The target's binding face is built from helices, and it sets a mixed chemical problem. Acidic and basic side chains crowd the surface, with small greasy patches of leucine, isoleucine and alanine between them. A binder has to answer charge with opposite charge, yet also bury some carbon against those patches without stranding a polar group. The target is the DUF465 domain-containing protein, and the binder is a nanobody, which reaches it through three variable loops, CDR1, CDR2 and CDR3.

Target sequence: MKTKDCNKKIKYMFPEYRDLIVQLREENPYFARLFEEHSELDKQISQLELDPVNHINDDIDAIKRKKLKLKDEIYRMLKNSEADPLT
Starting nanobody: EVQLVESGGGLVEAGGSLRLSCVASGLTFKYYDMAWFRQVPGQEREFVSHITSFKGRKYYADSVKGRFTISRDNAKNAMYLQMNELKPDDTAVYYCAALEIPAPNPRDPSAWDFWGQGTQVTVSS

The predicted pose of the binder on its target:
Amino acid sequence: MKTKDCNKKIKYMFPEYRDLIVQLREENPYFARLFEEHSELDKQISQLELDPVNHINDDIDAIKRKKLKLKDEIYRMLKNSEADPLT
Amino acid sequence: EVQLVESGGGLVEAGGSLRLSCVASGLTFKYYDMAWFRQVPGQEREFVSHITSFKGRKYYADSVKGRFTISRDNAKNAMYLQMNELKPDDTAVYYCAALEIPAPNPRDPSAWDFWGQGTQVTVSS
């Protein structure tokens, strides 16, 4: 399995929820924002890791911590939607 | 330790203007949503305005739309509220709030992680 960009994207972290992710992005503005923010932070980490002056560990660490919190909230919403779907 | 410090409150005549500032420390400011709430004694905190970390989107309570403008300066770790056409009903303690992870109901005070001490705004008739 390739580990580069694939490991950082939500759809590869939660393959069992692929259809639900598409649905929630279209129907739930809050979920859409979480998804877009996670994607943007992932891009920023990739850009900083390519820049030789990005050695300031605290900025990269803060971004990685926020990205992880966004992933956890996305997962919580996926689990709750799976367990308690529309009647 | 996270600290949010409001300033710029005071006494102003109706129709006047004030500019509030909130300076943050102990957090990576550009990754936080920021908001203004206000409170009159004996009442719950009321949403005033919200500016997002992502794309800088701005939201306002209906009662202040067109009169108040929220802004942020990430280089200064600061958020501002420009308050124009002030009314006696705007009299309150104004609080700065910060939120790292978006919440489903950001107009609810319980959604916010950190709070400032407040700054008094008094609008006389």
């Amino acid at each position: 399995m390739k580990t580069k960009d694939c490991n950082k994207k939500i759809k590869y972290m939660f393959p069992e929820y692929r259809d639900l992710i598409v649905q929630l992005r279209e129907e739930n503005p809050y979920f859409a924002r979480l998804f877009e923010e996670h994607s943007e932070l992932d891009k920023q980490i990739s850009q900083l890791e390519l820049d030789p002056v990005n050695h300031i560990n605290d900025d990269i660490d803060a971004i990685k911590r926020k990205k992880l919190k966004l992933k956890d909230e996305i997962y919580r919403m996926l689990k709750n939607s799976e367990a308690d779907p529309l009647t | 330790e996270v600290q949010l410090v409001e300033s710029g409150g005071g006494l102003v005549e109706a129709g006047g203007s004030l500019r509030l500032s909130c300076v943050a420390s102990g957090l990576t400011f550009k990754y936080y949503d920021m908001a203004w709430f206000r409170q009159v004694p004996g009442q719950e905190r009321e949403f005033v305005s919200h500016i997002t970390s992502f794309k800088g989107r701005k939201y306002y309570a209906d009662s202040v739309k067109g009169r108040f403008t929220i802004s942020r300066d990430n280089a200064k770790n600061a958020m501002y509220l420009q308050m124009n056409e002030l009314k006696p009903d705007d009299t309150a303690v104004y609080y700065c709030a910060a939120l790292e992870i978006p919440a489903p109901n950001p107009r609810d005070p319980s959604a916010w992680d950190f709070w400032g001490q407040g700054t008094q705004v008094t609008v006389s008739s």

Residues are numbered straight along each chain, not by an antibody scheme. Every structure and binding outcome described here comes from a structure prediction model, not from a laboratory measurement.

In the starting design, CDR1 places Tyr31 against target Leu41 and Ile63, while Asp33 pairs with target Arg33 but sits near the like-charged Glu37. In CDR2, Thr52 touches target Arg33, Phe54 lies along target Glu36, Glu37 and Glu40, and Lys55 pairs with Glu36. In CDR3, Glu100 pairs with target Lys69, Ile101 covers the carbon chains of Lys66 and Lys69 as well as Leu70, and Pro102 and Pro104 sit around target Tyr30. This is the first working design.

The first variant carries four mutations: Thr52 to Ser and Ser53 to Lys in CDR2, and Ala103 to Phe and Pro104 to Thr in CDR3. It is predicted to bind far worse, so the working design stays. The model finds no reliable placement for it, so there are no new contacts to read. One plausible factor is that Lys53 brings positive charge towards target Arg33 and Lys66, but the four mutations cannot be separated.

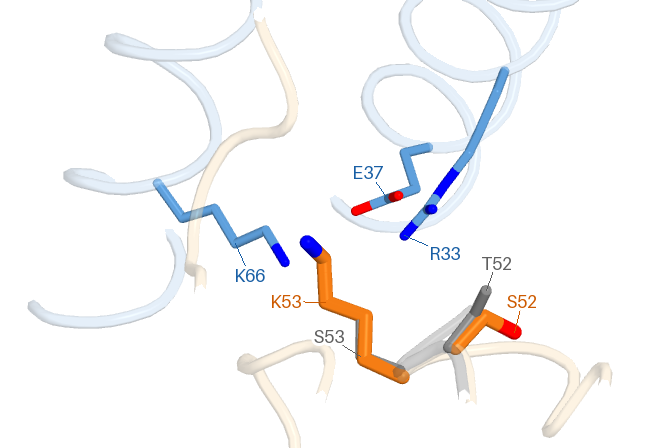
Ser53 to Lys and Thr52 to Ser near target Arg33, Glu37 and Lys66, with the old side chains gray, the new ones orange, the target blue, and the variant laid onto the earlier pose. The close-ups each come from a single predicted structure, whose polar contacts are dashed; the text goes by what most predictions agree on, which may be fewer bonds.

The next variant combines Thr28 to Val in CDR1 with Ile101 to Tyr, Pro102 to Thr and Ala103 to Lys in CDR3. Its predicted binding is reduced, and it is set aside. Val28 gains contact with target Asp58 and Ala62, but Tyr101 no longer covers Lys66, and Thr102 loses Leu34 and Glu37. Elsewhere Tyr31 gives up its hydrogen bond to target Gln44. The lost CDR3 coverage probably outweighs the gain in CDR1.

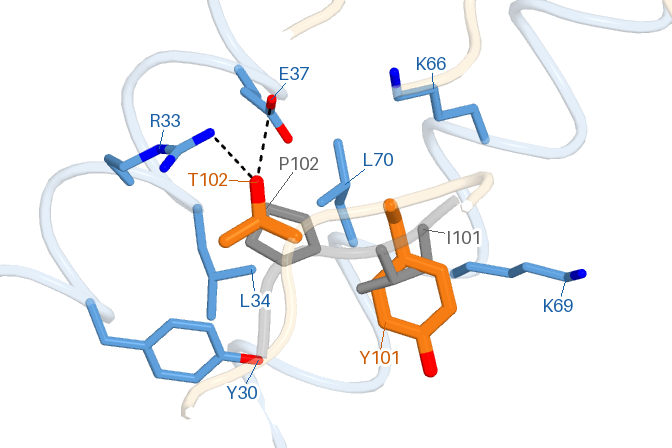
Pro102 to Thr and Ile101 to Tyr, with target Tyr30, Arg33, Leu34, Glu37, Lys66, Lys69 and Leu70.

Now take Thr28 to Arg and Asp33 to Glu in CDR1, Ser53 to Trp in CDR2 and Pro102 to Tyr in CDR3. This variant too is predicted to bind worse, and the working design is kept. Arg28 wins a salt bridge with target Asp59, and Trp53 a hydrogen bond to Glu37. But Glu33, one carbon longer than Asp, loses the salt bridge with target Arg33 and remains near Glu37. That exchange may explain part of the loss.

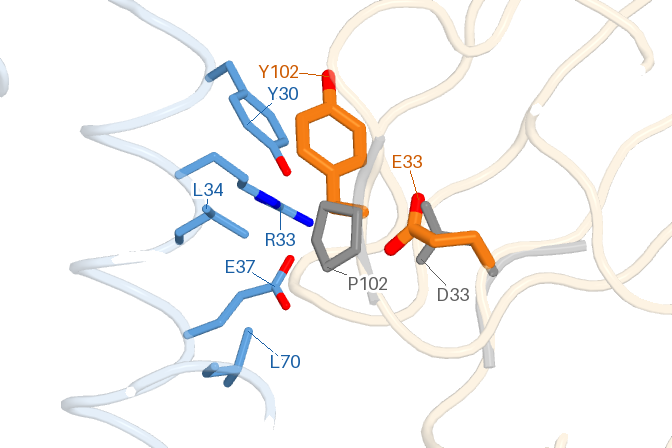
Pro102 to Tyr and Asp33 to Glu, with target Tyr30, Arg33, Leu34, Glu37 and Leu70.

Four mutations arrive together in the following variant: Tyr31 to Thr, Phe54 to Leu, Glu100 to Leu and Pro102 to Ala. It is predicted to bind better, and it becomes the new working design. On paper it gives up a good deal: Thr31 keeps only its backbone hydrogen bond to target Lys66, Leu100 loses the salt bridge with Lys69, and Ala102 touches less than Pro did. In return, Leu54 reaches target Leu41. Greasy contact there may help, but the contacts alone do not account for the gain, and no single mutation can claim it.

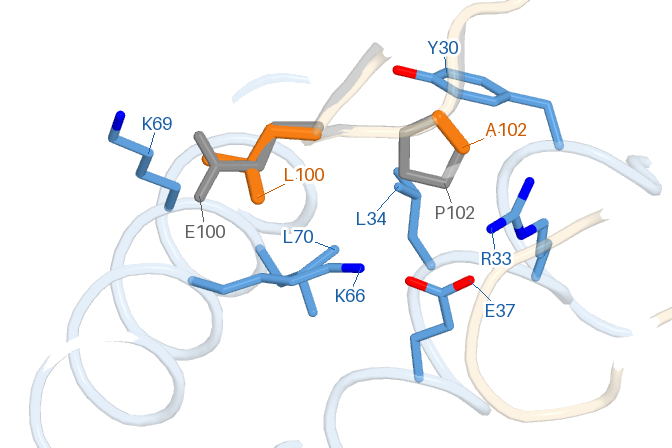
Pro102 to Ala and Glu100 to Leu, with target Tyr30, Arg33, Leu34, Glu37, Lys66, Lys69 and Leu70.

From this new working design, the next variant changes Lys30 to Ser, Thr31 to Tyr, Leu54 to Val and Ala102 to Pro. Predicted binding falls sharply, and the variant is dropped. No dependable pose emerges, so its contacts stay unknown. What is at stake is clearer: in the working design, Lys30 forms a salt bridge with target Asp59, which the short, uncharged Ser cannot replace. That may contribute, though two of the other mutations also restore starting residues.

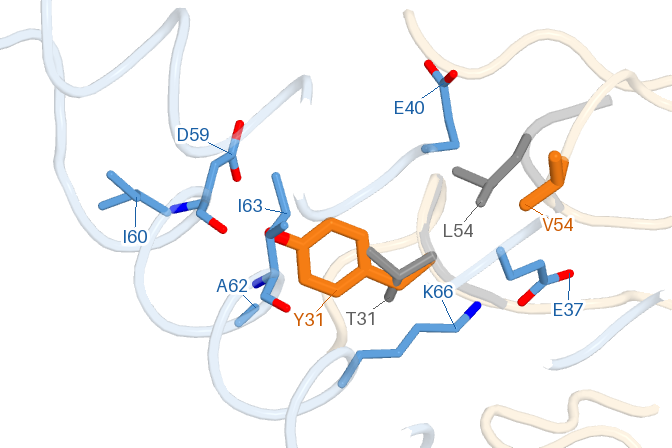
Thr31 to Tyr and Leu54 to Val, laid onto the earlier pose, with target Glu37, Glu40, Asp59, Ile60, Ala62, Ile63 and Lys66.

A single mutation follows, Thr31 to Trp in CDR1. The modelled interaction gets much weaker, and Thr31 stays. Oddly, Trp31 touches more of the target itself, meeting Leu41, Gln44, Ile63 and Lys66 and keeping the backbone hydrogen bond. The cost appears next door, where Leu54 loses target Glu40 and Leu41 and Arg57 loses its salt bridge with Glu36. The large ring system is probably too bulky for this spot.

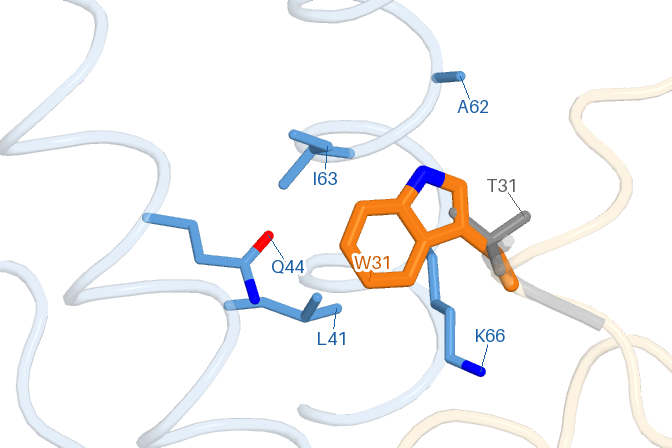
Thr31 to Trp, with target Leu41, Gln44, Ala62, Ile63 and Lys66.

Next come Lys30 to Ser, Leu100 to Glu, Ala102 to Pro and Ala103 to Pro. The variant is predicted to bind worse and is not carried forward. Glu100 regains its salt bridge with target Lys69, and Pro102 recovers contact with Leu34 and Glu37. Against that, Ser30 has no lasting contact with the target, and Ile101 no longer covers Lys66. Losing the charge pair between Lys30 and target Asp59 is a likely part of the cost, but the mutations are not isolated.

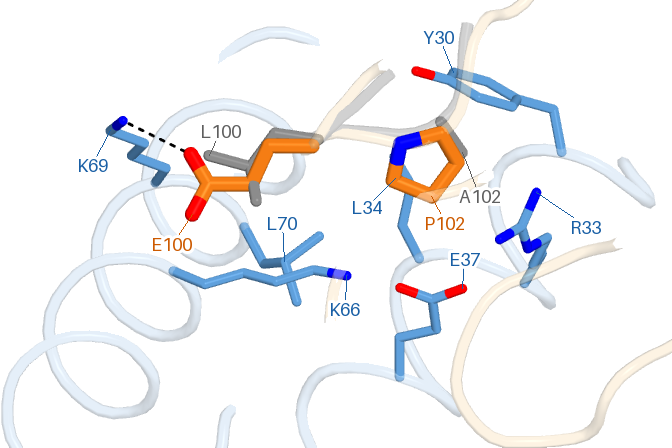
Ala102 to Pro and Leu100 to Glu, with target Tyr30, Arg33, Leu34, Glu37, Lys66, Lys69 and Leu70.

Another variant joins Asp33 to Glu, Thr52 to Ser, Leu100 to Tyr and Ile101 to Leu. It shows a large predicted loss, so the working design is unchanged. Tyr100 does gain a side-chain hydrogen bond to the backbone of target Lys66, and Glu33 holds its salt bridge with Arg33. Yet Ser52, a methyl group smaller than Thr, has only slight contact with target Arg33, and Leu101 misses Lys66. These small losses hardly seem enough to explain so large a drop.

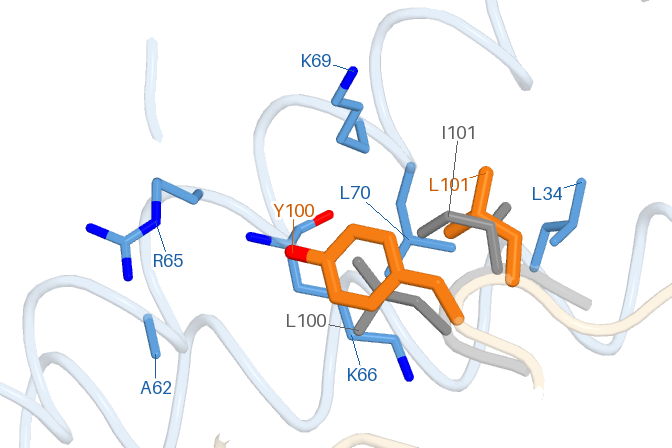
Leu100 to Tyr and Ile101 to Leu, with target Leu34, Ala62, Arg65, Lys66, Lys69 and Leu70.

Thr28 to Ser is a mutation on its own, at the edge of CDR1. Predicted binding is essentially unchanged, and the working design keeps Thr. The shorter Ser28 makes only light contact with target Asp59 and Ala62, where Thr rests on Ala62. The methyl group that separates the two residues seems to matter little here.

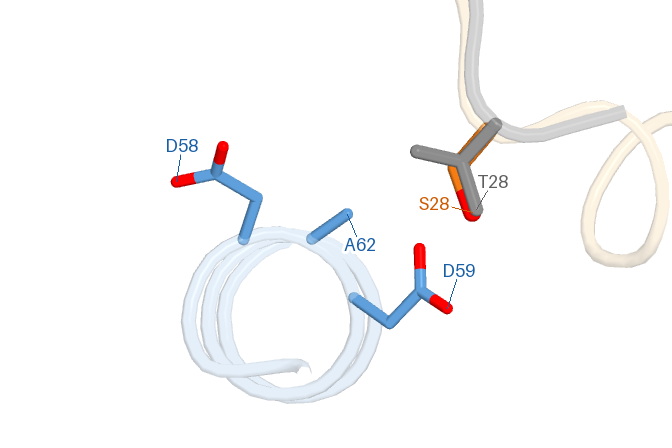
Thr28 to Ser, with target Asp58, Asp59 and Ala62.

The next variant returns to CDR1 with one mutation, Thr31 to Ile. It is predicted to bind better, and Ile31 joins the working design. The backbone hydrogen bond to target Lys66 remains, and the new side chain now meets Ala62, Ile63 and the carbon chain of Lys66. A compact greasy residue probably suits this greasy patch better than the smaller, polar Thr, without the bulk of Trp.

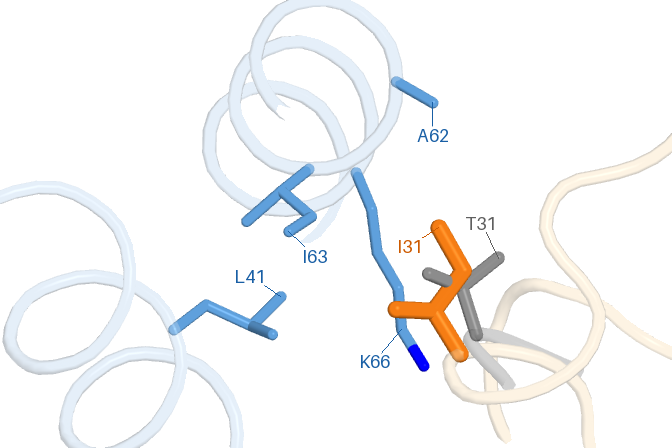
Thr31 to Ile, with target Leu41, Ala62, Ile63 and Lys66.

With Ile31 in place, a four-part variant brings Thr28 to Gly, Ile31 to Pro, Leu54 to Ile and Leu100 to Asn. It is predicted to bind far worse and is discarded. The model cannot settle how it docks. Pro31 lacks the backbone N–H of other residues and stiffens the loop, so it may disturb CDR1, but the other mutations could share the blame.

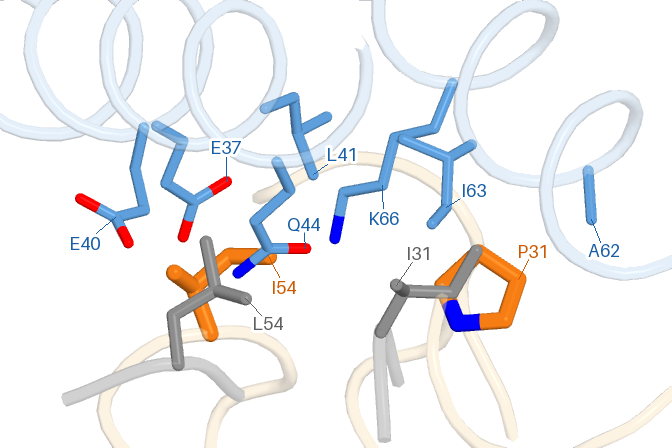
Leu54 to Ile and Ile31 to Pro, with target Glu37, Glu40, Leu41, Gln44, Ala62, Ile63 and Lys66.

Pro104 to Tyr, in CDR3, is tried alone. Predicted binding stays about the same, and Pro104 is retained. Both residues lie against target Tyr30, and Lys55 regains a salt bridge with target Glu36 in the variant. An aromatic ring appears to serve about as well as the proline ring against Tyr30, and the extra charge pair brings no visible benefit.

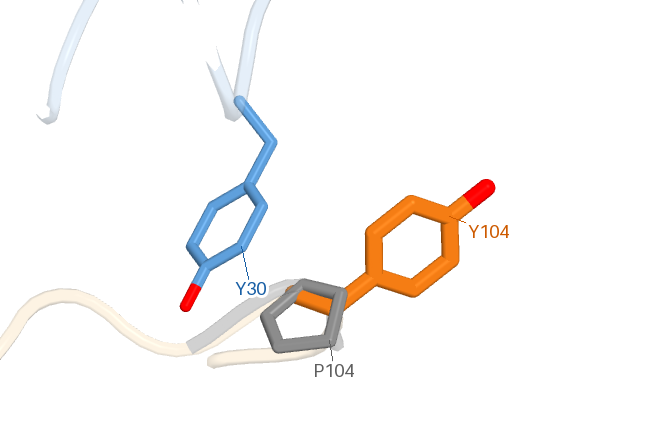
Pro104 to Tyr, with target Tyr30.

Asp33 to Phe is another lone mutation, in CDR1. Here the predicted loss is large, and Asp33 stays. Phe33 still touches target Arg33 and Glu37, but the salt bridge with Arg33 is gone, the whole pose shifts, and Thr52 loses its contact with Arg33. Swapping a negative charge for a bulky, uncharged ring probably leaves that arginine poorly answered.

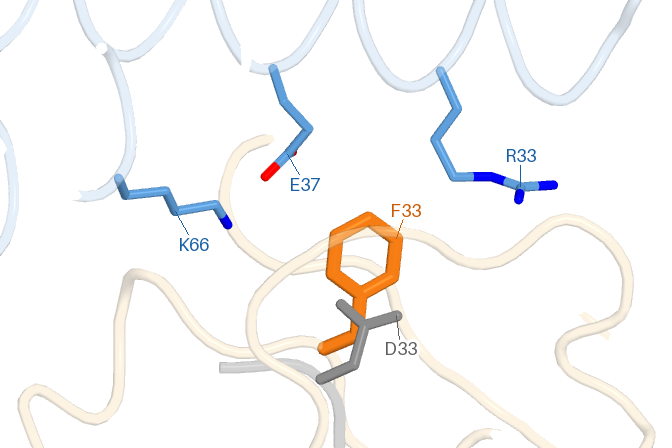
Asp33 to Phe, with target Arg33, Glu37 and Lys66.

The following variant combines Asp33 to Ile, His50 to Trp, Leu54 to Gln and Ile101 to Glu. Its predicted binding is far worse, so nothing changes in the working design. No trustworthy pose is available. As with Phe33, Ile33 removes the negative charge facing target Arg33, which is a reasonable suspect among four.

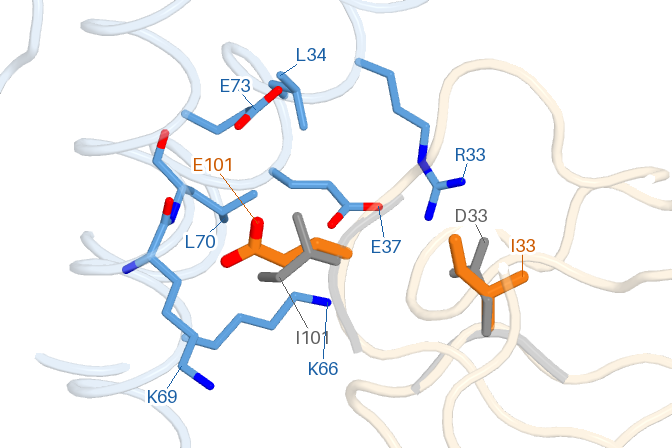
Ile101 to Glu and Asp33 to Ile, laid onto the earlier pose, with target Arg33, Leu34, Glu37, Lys66, Lys69, Leu70 and Glu73.

Leu54 to Ile in CDR2 now stands alone. Predicted binding holds level, and Leu is kept. Both side chains touch target Glu37, Glu40 and Leu41. They have the same number of carbons and differ only in branching, which this site seems to tolerate.

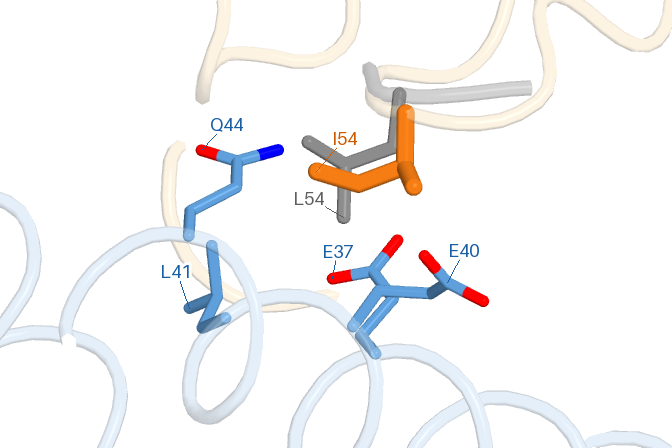
Leu54 to Ile, with target Glu37, Glu40, Leu41 and Gln44.

Next, Lys30 to Leu, His50 to Tyr, Thr52 to Glu and Ala102 to Met are combined. The variant is predicted to bind worse and goes no further. Tyr50 gains a hydrogen bond to target Arg33, and Glu52 a salt bridge with it. But Glu52 also lies near the like-charged Glu36, Asp33 loses its own salt bridge with Arg33, and Ser53 loses a hydrogen bond to Lys66. The new acid may simply compete with Asp33 for the same arginine.

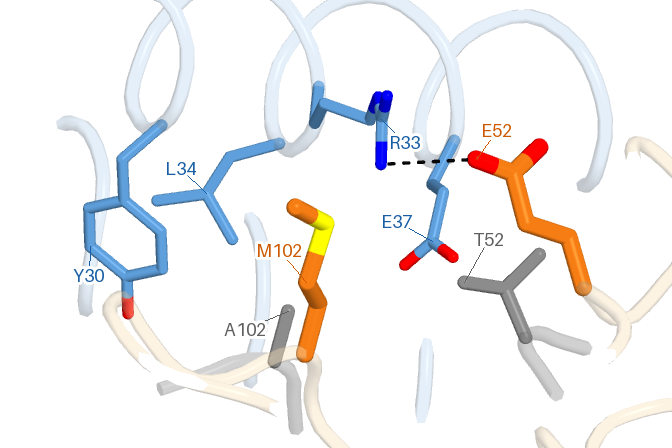
Ala102 to Met and Thr52 to Glu, with target Tyr30, Arg33, Leu34 and Glu37.

His50 to Asn, Ile101 to Leu, Ala102 to Asp and Pro104 to Ala make up another variant. Predicted binding drops heavily, and the working design stands. Again the model offers no firm placement. Asp102 would put a negative charge in a region that includes target Glu37, and Ala104 offers less surface to Tyr30. Either could hurt, but neither is tested alone.

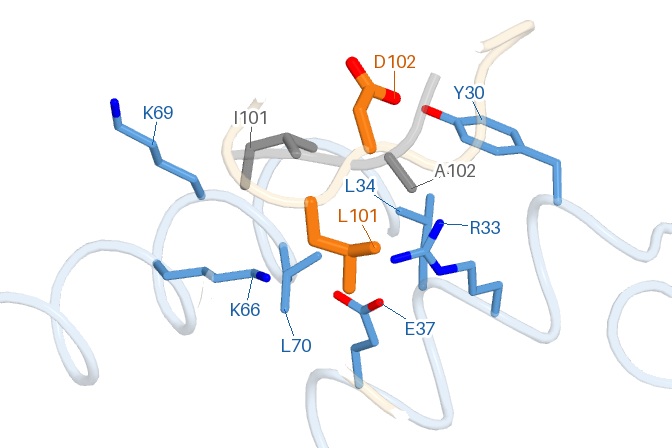
Ile101 to Leu and Ala102 to Asp, laid onto the earlier pose, with target Tyr30, Arg33, Leu34, Glu37, Lys66, Lys69 and Leu70.

Pro104 to Phe is a single mutation in CDR3. It makes no real difference to predicted binding, and Pro104 remains. Phe104 rests on target Tyr30 just as Pro and Tyr do, so the hydroxyl group that separates Tyr from Phe seems unimportant.

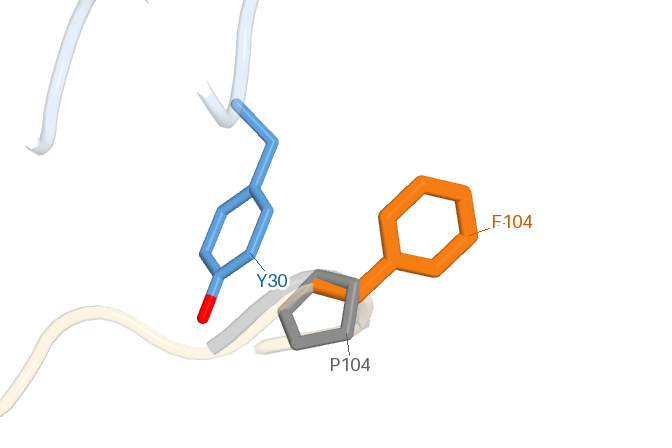
Pro104 to Phe, with target Tyr30.

The last variant has Leu54 to Val, Leu100 to Asp, Ala102 to Pro and Ala103 to Pro. It is predicted to bind worse, and the working design is left as it is. Asp100 forms a salt bridge with target Lys69, and Pro102 touches more residues than Ala does. However, Asp100 loses its backbone hydrogen bond to target Lys66, the shorter Val54 no longer reaches Leu41, and Ile101 loses Lys66. The added charge pair evidently does not make up for the combined losses.

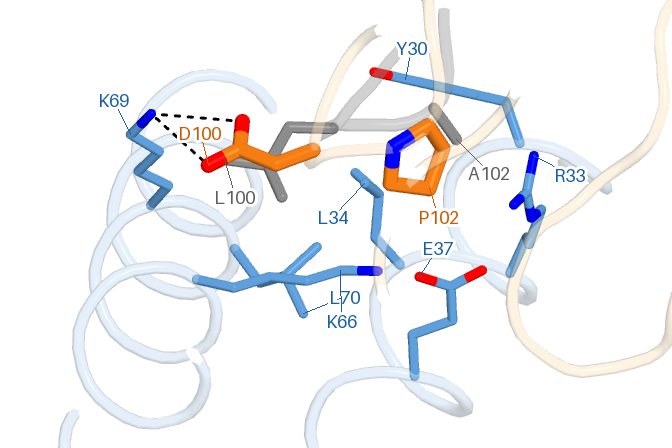
Ala102 to Pro and Leu100 to Asp, with target Tyr30, Arg33, Leu34, Glu37, Lys66, Lys69 and Leu70.

The best design overall is therefore the one with Ile31, Leu54, Leu100 and Ala102. It is predicted to bind far better than the starting nanobody, with a confidently modelled interface.

Final nanobody: EVQLVESGGGLVEAGGSLRLSCVASGLTFKIYDMAWFRQVPGQEREFVSHITSLKGRKYYADSVKGRFTISRDNAKNAMYLQMNELKPDDTAVYYCAALLIAAPNPRDPSAWDFWGQGTQVTVSS

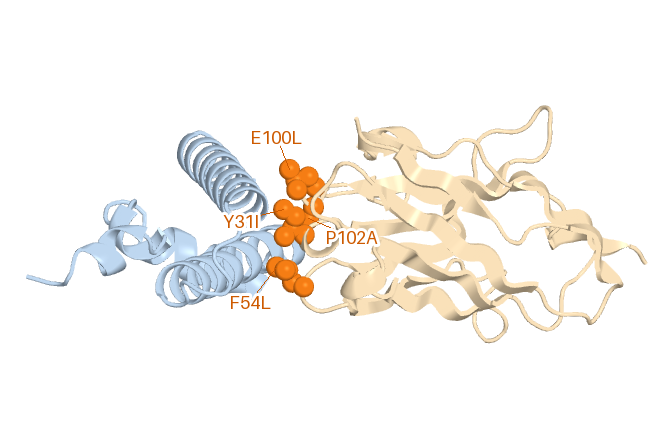
The whole final complex, with the target pale blue, the nanobody pale orange, and the side chains that differ from the start shown as orange spheres.

What, then, do the predictions favor against this target? The clearest lessons come from mutations tried alone. Position 31 favors a compact greasy side chain that meets target Ala62 and Ile63: Ile improves on Thr, while Trp is far too costly. Position 33 favors an acid facing target Arg33. Phe fails there by itself, and Glu appears only in weaker combinations, so Asp is the safer choice. Position 54 accepts Leu or Ile beside target Leu41 and the carbon chains of the nearby glutamates. Position 104 accepts Pro, Tyr or Phe against target Tyr30, and position 28 accepts Thr or Ser.

Other lessons are less certain, because the mutations come in groups. At position 100, Leu arrives with a predicted gain, while Glu and Asp both form a salt bridge with target Lys69 in variants that lose, so a new charge pair is no guarantee of improvement. At position 102, small Ala belongs to the best design, and every replacement for it sits in a losing group. Ile101, which spans target Lys66, Lys69 and Leu70, is likewise best left alone, as is Thr52 beside Arg33. The predictions advise against bulk at position 31, against losing the acid at position 33, and against judging a mutation by the number of contacts it adds: several variants gain contacts and are still predicted to bind worse.